# Shaping a minibinder for a Bacillaceae VWA-like domain

The target is a VWA-like domain-containing protein from Bacillaceae.

Target sequence: MSWQRELLKIMQKNKNKKVALAIDTSNSQTDQSLIEKLRTFIKEMNPDTTLIQADFKIRDISNVTEEKALTYYKHGKSSYTDVLEWANEEEIDTLLYVTDLTGYIYDELTLKPFIYWLVPDQFKPKAPFGKVLNIT

Starting binder: QERRYYVLVRGGYYLVNGEAYYVPEEEELEEFDEEREAIADRIIELFNAGNITEEFRALLARLA

The predicted pose of the binder on its target:
Amino acid sequence: MSWQRELLKIMQKNKNKKVALAIDTSNSQTDQSLIEKLRTFIKEMNPDTTLIQADFKIRDISNVTEEKALTYYKHGKSSYTDVLEWANEEEIDTLLYVTDLTGYIYDELTLKPFIYWLVPDQFKPKAPFGKVLNIT
Amino acid sequence: QERRYYVLVRGGYYLVNGEAYYVPEEEELEEFDEEREAIADRIIELFNAGNITEEFRALLARLA
Repeated sequence: MSWQRELLKIMQKNKNKKVALAIDTSNSQTDQSLIEKLRTFIKEMNPDTTLIQADFKIRDISNVTEEKALTYYKHGKSSYTDVLEWANEEEIDTLLYVTDLTGYIYDELTLKPFIYWLVPDQFKPKAPFGKVLNIT
Repeated sequence: QERRYYVLVRGGYYLVNGEAYYVPEEEELEEFDEEREAIADRIIELFNAGNITEEFRALLARLA
């Protein structure tokens, strides 16, 4: 199954759930046209989705329907903890996290959301929790 | 020397140094019938072309 079909089915399953989309802004090499297509796809299926920009901390929290530029911080440091703790507190059901998974994964956490790691790379990294989906 | 253990995500948890940390399991994705698969094919075609138009939205509504 293609990643587009899998994402379509994921979003359909979650149409009545609390969804967040997090973008790892620590790596400016990510194809911006891919990110914009992804954002548009999610917006059309679940317009209530929260949009998060984060590197080693949350930089912005908005809604996927807002026309807001992504701001990248070119230092290569990322950590997922701030977003994961936010998602727990906000009782997010499903978190989509666009990242290359080279950031710090603190793994002594009980989690509320199921995590889909959306990896814009041909390699499929491993994660201690959630599911990795290559989107290239 | 810290050793990290990951039990397969069955039963909704993983282990770190023998302590359990609970995570949700993935809910099974719905299997589509033939009609819904054809709709999905067209949606994906439009998505890949960057053609997010009235047709795209109408097809999404038909999947609902």

Every structure and every effect on binding described here comes from computation, not experiment.

## The binder's strands, central loop and first helix

Is mutating the binder's Val16 to Ile, Tyr22 to Ala and Pro24 to Asp harmful or helpful?

Prediction: very harmful, apparently, with no reliable pose. In the starting design, Val16 touches the target's Asp107 and Glu108, Tyr22 makes backbone hydrogen bonds, and Pro24 rests against target residues 111 to 114. Aspartate may suit that largely nonpolar spot poorly. The starting design remains the parent, which changes only when a design beats it.

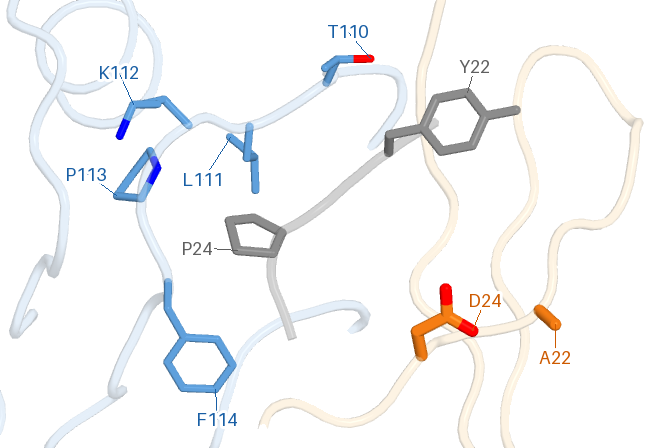
Pro24 to Asp and Tyr22 to Ala, overlaid on the parent's pose near target Thr110 to Phe114, with old side chains gray, new ones orange and target residues blue. Dashes in these pictures mark polar contacts in a single prediction; the text follows the consensus of the predictions, so the two can differ.

Is binding preserved with Leu29 to Arg, Ile44 to Gln and Phe47 to Trp?

Prediction: no, it's greatly reduced, and the pose is uncertain. The parent's Leu29 meets target Lys9 and Ile10, Ile44 meets Gln4 and Arg5, and Phe47 meets Trp3, Gln4, Lys37 and Phe41. Making two of these hydrophobic side chains polar and enlarging the third probably spoils the fit.

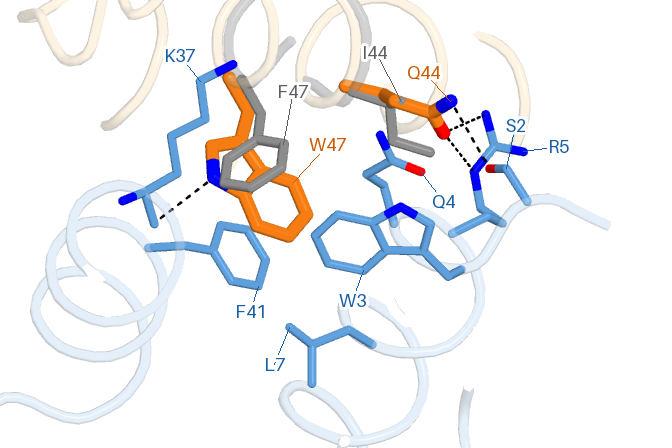
Phe47 to Trp and Ile44 to Gln near target Trp3, Gln4, Arg5 and Phe41.

Briefly: Glu30 to Arg, Phe32 to Gln, and binding?

Prediction: they impair it severely, leaving no dependable pose. The parent's Glu30 grazes target Lys9, while Phe32 lies against it. Trading away the ring and adding positive charge beside a lysine could both hurt.

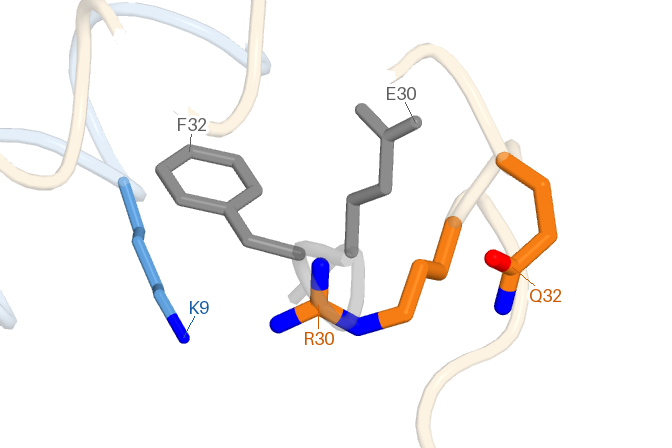
Glu30 to Arg and Phe32 to Gln, overlaid on the parent's pose beside target Lys9.

Would Glu26 to Gln with Asp41 to Ala make a stronger or weaker binder?

Prediction: much weaker. Gln26 still touches target Phe114 and Tyr116, but loses the hydrogen bond to Tyr116 and the salt bridge to Lys131. Ala41 gives up the bridge to target Arg5. These losses seem to outweigh any relief from removing an acid near the target's Glu6.

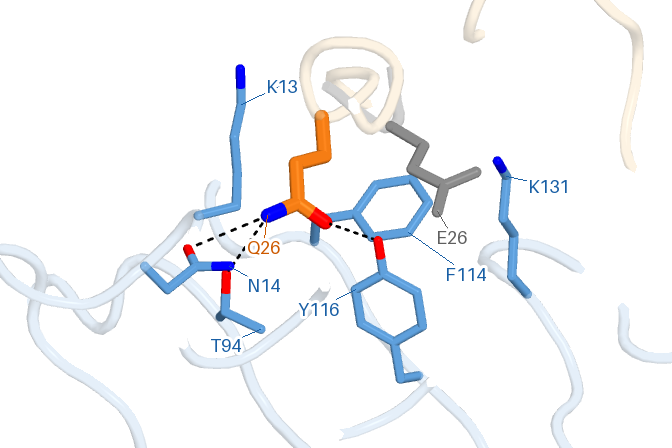
Glu26 to Gln near target Phe114, Tyr116 and Lys131.

Will the target be bound less tightly after Glu30 to Tyr, Glu37 to Gln and Phe47 to His?

Prediction: yes, far less tightly, with the placement in doubt. Neutral glutamine cannot reproduce Glu37's salt bridges to target Arg5 and Lys9, and histidine offers target Phe41 a smaller, more polar ring.

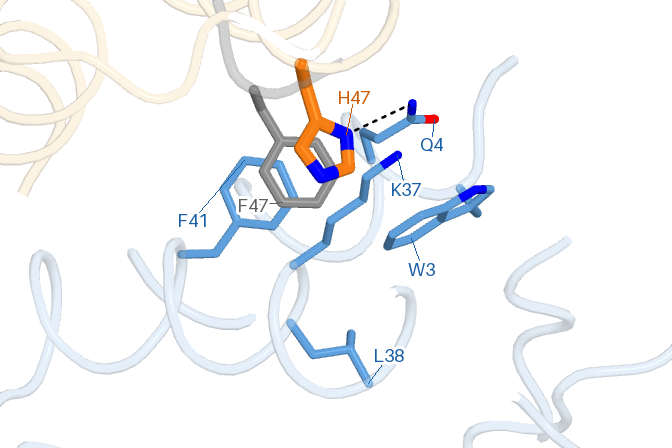
Phe47 to His near target Trp3, Lys37 and Phe41.

Assume Glu26 to Leu and Phe47 to Met are introduced. Is binding expected to drop?

Prediction: yes, steeply, and no convincing pose emerges. Leucine cannot pair with target Lys131. Methionine keeps position 47 hydrophobic, but may fill the space less well than a flat ring.

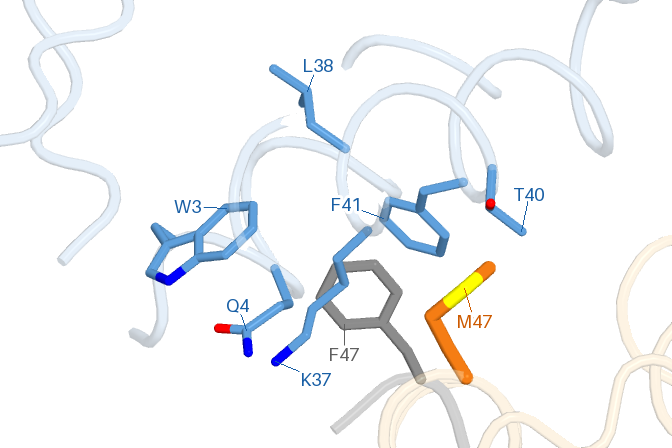
Phe47 to Met near target Trp3, Leu38 and Phe41.

Are Glu27 to Asp, Phe47 to Ile and Gly50 to Val harmful or helpful?

Prediction: very harmful, apparently, with no trustworthy pose. The acid that pairs with target Lys17 is shortened, and ring 47 disappears. Gly50 has no lasting target contact, though valine might strain its loop.

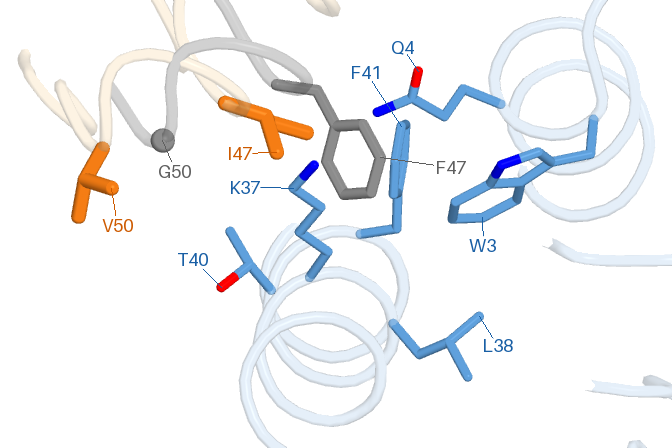
Phe47 to Ile and Gly50 to Val near target Lys37, Thr40 and Phe41.

## Nonpolar patches and salt bridges

Is binding preserved with Pro24 to Lys and Glu37 to Asp?

Prediction: no, it's reduced. Of proline's four target neighbours, Lys24 keeps only Phe114. Asp37 holds target Arg5 but lets go of Lys9. Proline's compact ring seems the better match for this surface.

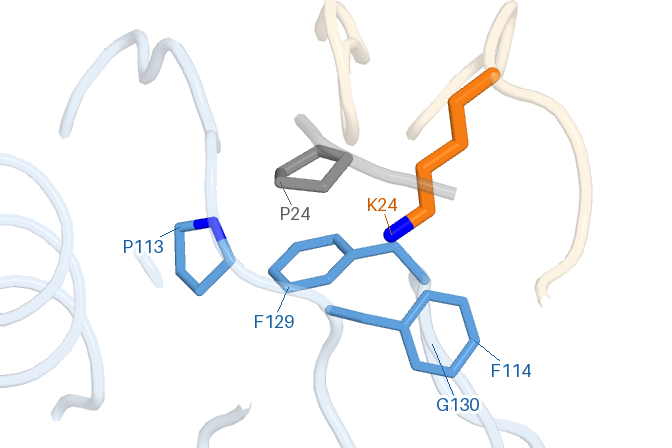
Pro24 to Lys near target Pro113, Phe114 and Phe129, with the parent overlaid on the new pose.

Briefly: Val16 to Ala, Arg57 to Val, and binding?

Prediction: they impair it badly. Ala16 no longer reaches target Asp107 and Glu108, and Val57 touches target Glu44 without a salt bridge. The binder shifts, and its Tyr14 loses hydrogen bonds to the target backbone, suggesting that at least one mutated position helps anchor it.

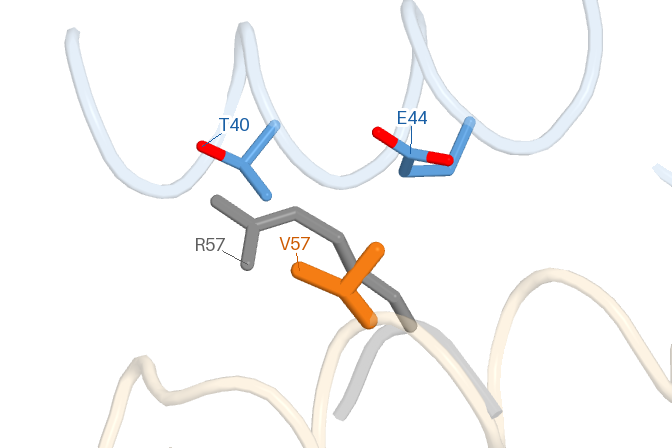
Arg57 to Val near target Thr40 and Glu44, with the parent overlaid on the new pose.

Would Glu25 to Asp, Asp41 to Glu and Phe47 to Leu give a stronger or weaker binder?

Prediction: much weaker, with an unreliable pose. The parent's Glu25 only brushes target Phe114, and Asp41 pairs with target Arg5. Both positions keep their charge, so losing ring 47 is a plausible cause, though altered acid length could matter too.

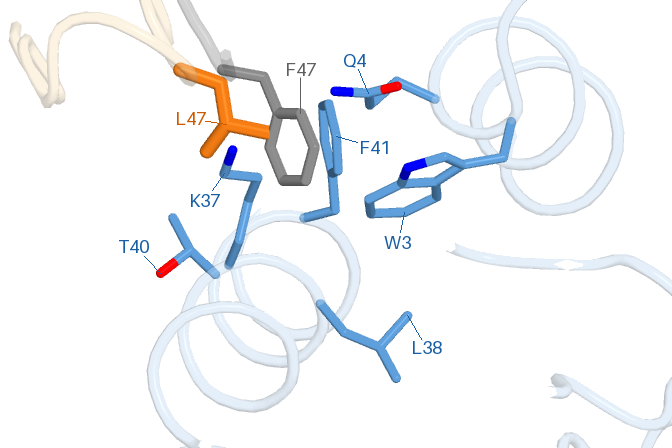
Phe47 to Leu near target Trp3, Lys37 and Phe41.

Will the target be bound less tightly after Glu26 to Arg, Leu29 to Val and Phe32 to Val?

Prediction: yes, far less tightly, and the pose is unresolved. Arginine would bring like charge toward target Lys131, while the valines offer less surface to target Lys9.

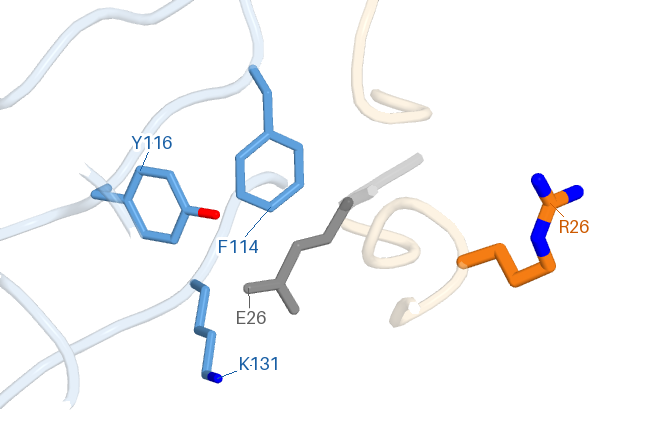
Glu26 to Arg, overlaid on the parent's pose near target Phe114, Tyr116 and Lys131.

Assume Val23 to Phe, Glu26 to Trp and Glu37 to Asp are introduced. Is binding expected to drop?

Prediction: yes, sharply, without a credible pose. The parent's Val23 sits against target Leu111 and Phe129. Two bulky rings may crowd this region, and tryptophan cannot form the bridge to target Lys131.

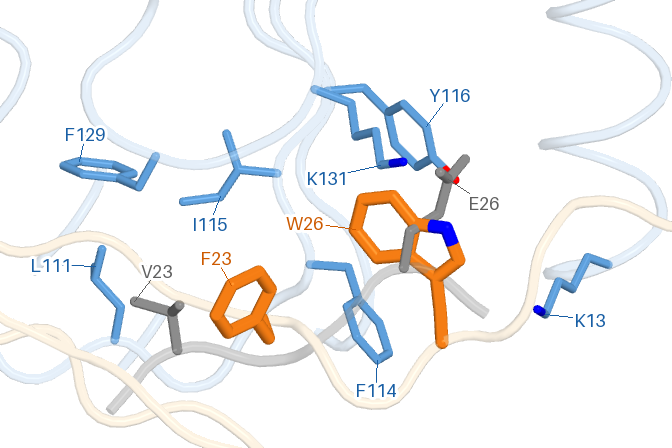
Glu26 to Trp and Val23 to Phe near target Leu111, Phe114, Phe129 and Lys131.

## The central loop and the chain ends

Are Glu27 to Gln and Arg36 to Gln harmful or helpful?

Prediction: helpful, apparently. Position 27 exchanges its salt bridge with target Lys17 for hydrogen bonds to Asn14, Thr94 and Tyr116. An amide both donates and accepts hydrogen bonds, which may suit this polar cluster. Meanwhile, binder Glu26 loses target Tyr116, and binder Glu37 loses target Lys9. Position 36 skims target Gln12 before and after, so Gln27 is the likelier contributor, though it is not tested alone. This design becomes the parent.

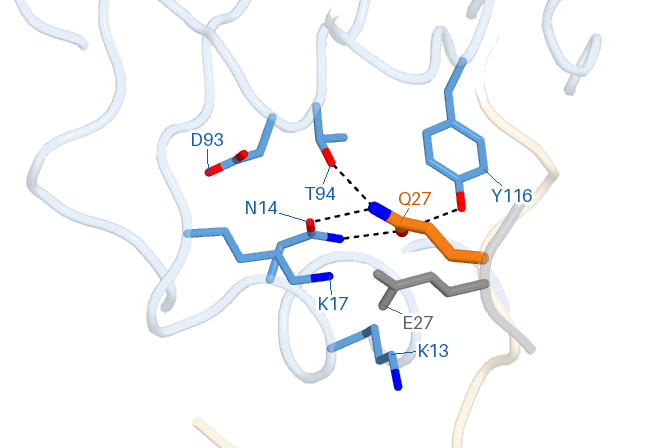
Glu27 to Gln among target Asn14, Lys17, Thr94 and Tyr116.

Is binding preserved with Glu30 to Trp and Leu60 to Lys?

Prediction: no, it's greatly reduced. Trp30 touches target Lys13 but forfeits the salt bridge this parent makes there. Lys60 hydrogen-bonds to the backbone of target Glu44 and Met45, yet loses leucine's contact with Phe41. The binder moves, and its Tyr14 loses hydrogen bonds.

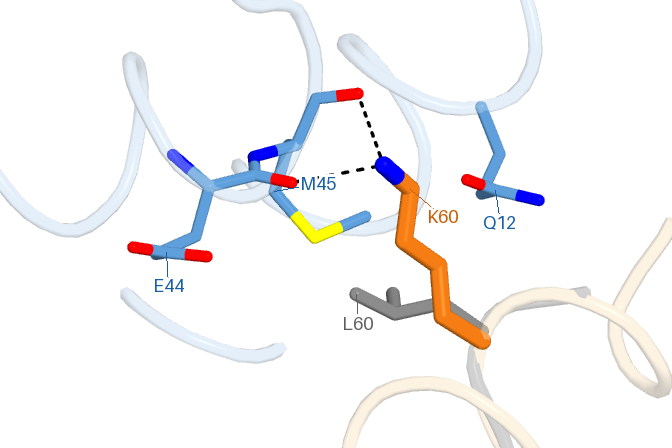
Leu60 to Lys near target Glu44 and Met45, with the parent overlaid on the new pose.

Briefly: Arg4 to Lys, Tyr21 to Pro, Gln27 to Asp, and binding?

Prediction: they impair it severely. Asp27 returns to target Lys13 and Lys17, abandoning glutamine's hydrogen bonds. Lys4 meets target Asp107 without a salt bridge. Pro21 touches target Phe129 instead of Glu108 and Leu109, and may distort the binder's strand.

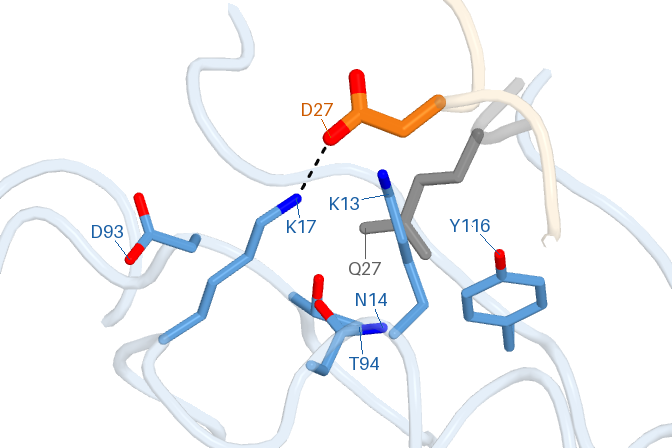
Gln27 to Asp near target Lys13, Asn14, Lys17 and Tyr116.

Would Glu2 to Ala, Tyr22 to Leu and Ala64 to Leu make a stronger or weaker binder?

Prediction: stronger. Where Ala64 touches only target Met45, Leu64 also reaches Gln12, and its backbone hydrogen-bonds to Lys15. Leu22 keeps the backbone bond to target Leu111 but loses the one to Thr110, and position 2 stays clear of the target. The larger hydrophobic end residue plausibly helps, although the three effects cannot be separated. All three carry into the new parent.

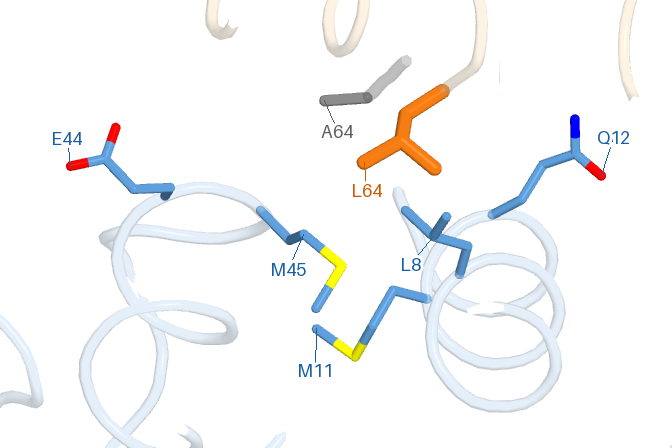
Ala64 to Leu near target Leu8, Gln12 and Met45.

Will the target be bound less tightly after Glu31 to Phe and Leu60 to Phe?

Prediction: yes, far less tightly. Phe60 adds contacts with target Leu8 and Phe41, but Phe31 loses a salt bridge to target Lys9, and binder Leu22 loses its backbone bond. The extra packing apparently cannot compensate.

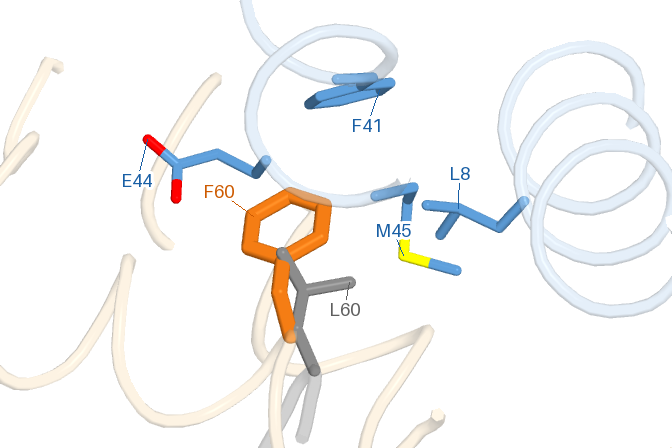
Leu60 to Phe among target Leu8, Phe41, Glu44 and Met45.

Assume Arg4 to Gly and Leu64 to Asp are introduced. Is binding expected to drop?

Prediction: yes, it drops. Glycine removes the salt bridge to target Asp107. Asp64 loses target Met45 and only grazes Gln12 and Lys15, consistent with a site that prefers a nonpolar side chain.

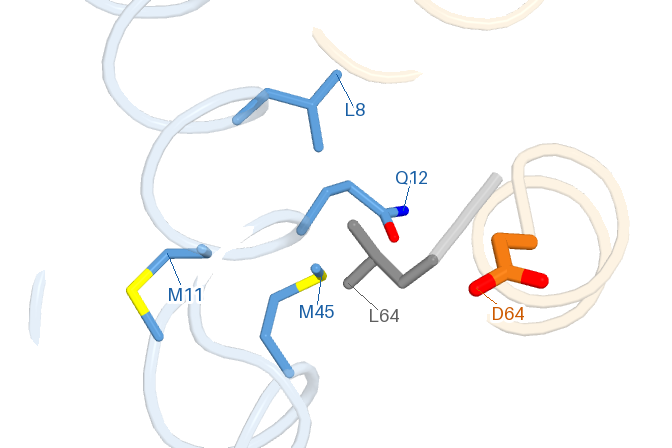
Leu64 to Asp near target Leu8, Gln12 and Met45.

Are Tyr5 to Leu, Leu22 to Phe and Leu29 to Phe harmful or helpful?

Prediction: very harmful, apparently. Phe29 keeps target Lys9 and Ile10 and swaps Lys13 for Tyr116, while Leu5 just brushes target Ile105. The binder shifts and Phe22 loses the backbone bond to target Leu111. Since tyrosine makes that bond at position 22, ring size alone does not explain the loss.

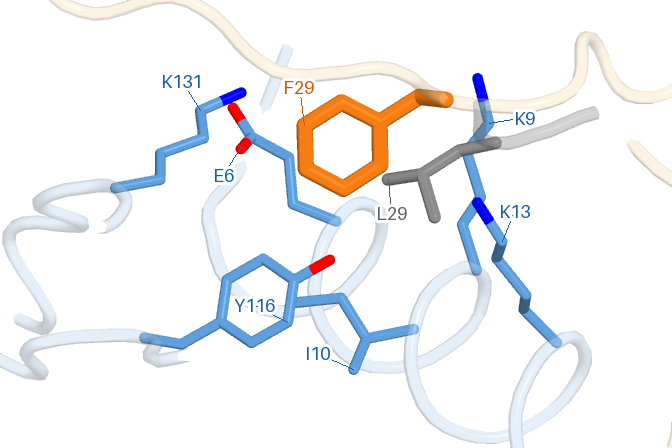
Leu29 to Phe near target Lys9, Ile10, Lys13 and Tyr116.

## What the target wants from a binder

The best design carries Glu2 to Ala, Tyr22 to Leu, Glu27 to Gln, Arg36 to Gln and Ala64 to Leu. It is predicted to bind much better than the start, with a confidently modelled interface.

Final binder: QARRYYVLVRGGYYLVNGEAYLVPEEQELEEFDEEQEAIADRIIELFNAGNITEEFRALLARLL

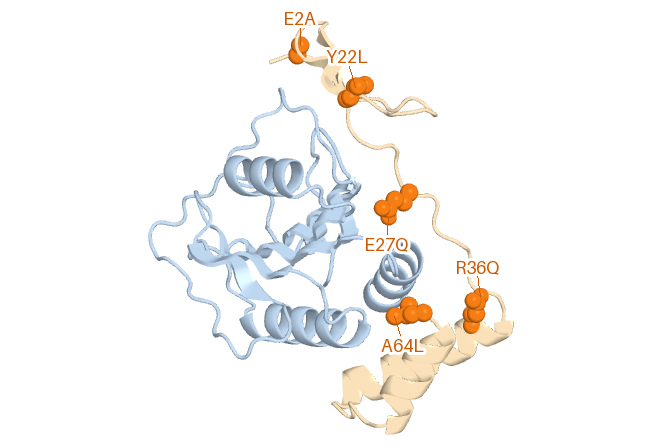
The final complex, with the target pale blue, the binder pale orange and side chains that differ from the start as orange spheres.

Because every design combines mutations, preferences at single positions are inferences. The predictions favor keeping the binder's strand region seated along target residues 107 to 114, through Tyr14's hydrogen bonds, Val16, the backbone of residue 22 and compact Val23 and Pro24.

In the central loop, they favor an acid at 26 for target Lys131 and a neutral amide at 27 for target Asn14, Thr94 and Tyr116. Binder Leu29 and Phe32 supply nonpolar surface around target Lys9, with Glu31 pairing with its charge.

Along the binder's helices and tail, they favor hydrophobic Ile44, Phe47, Leu60 and Leu64 for the surface around target Leu8, Phe41 and Met45. Binder acids at 37 and 41 complement target Arg5, while binder Arg4 and Arg57 pair with target Asp107 and Glu44.

The predictions argue against replacing Phe47 or Glu26, putting charge at 24, 60 or 64, and adding bulky rings at the expense of salt bridges or the strand's hydrogen bonds.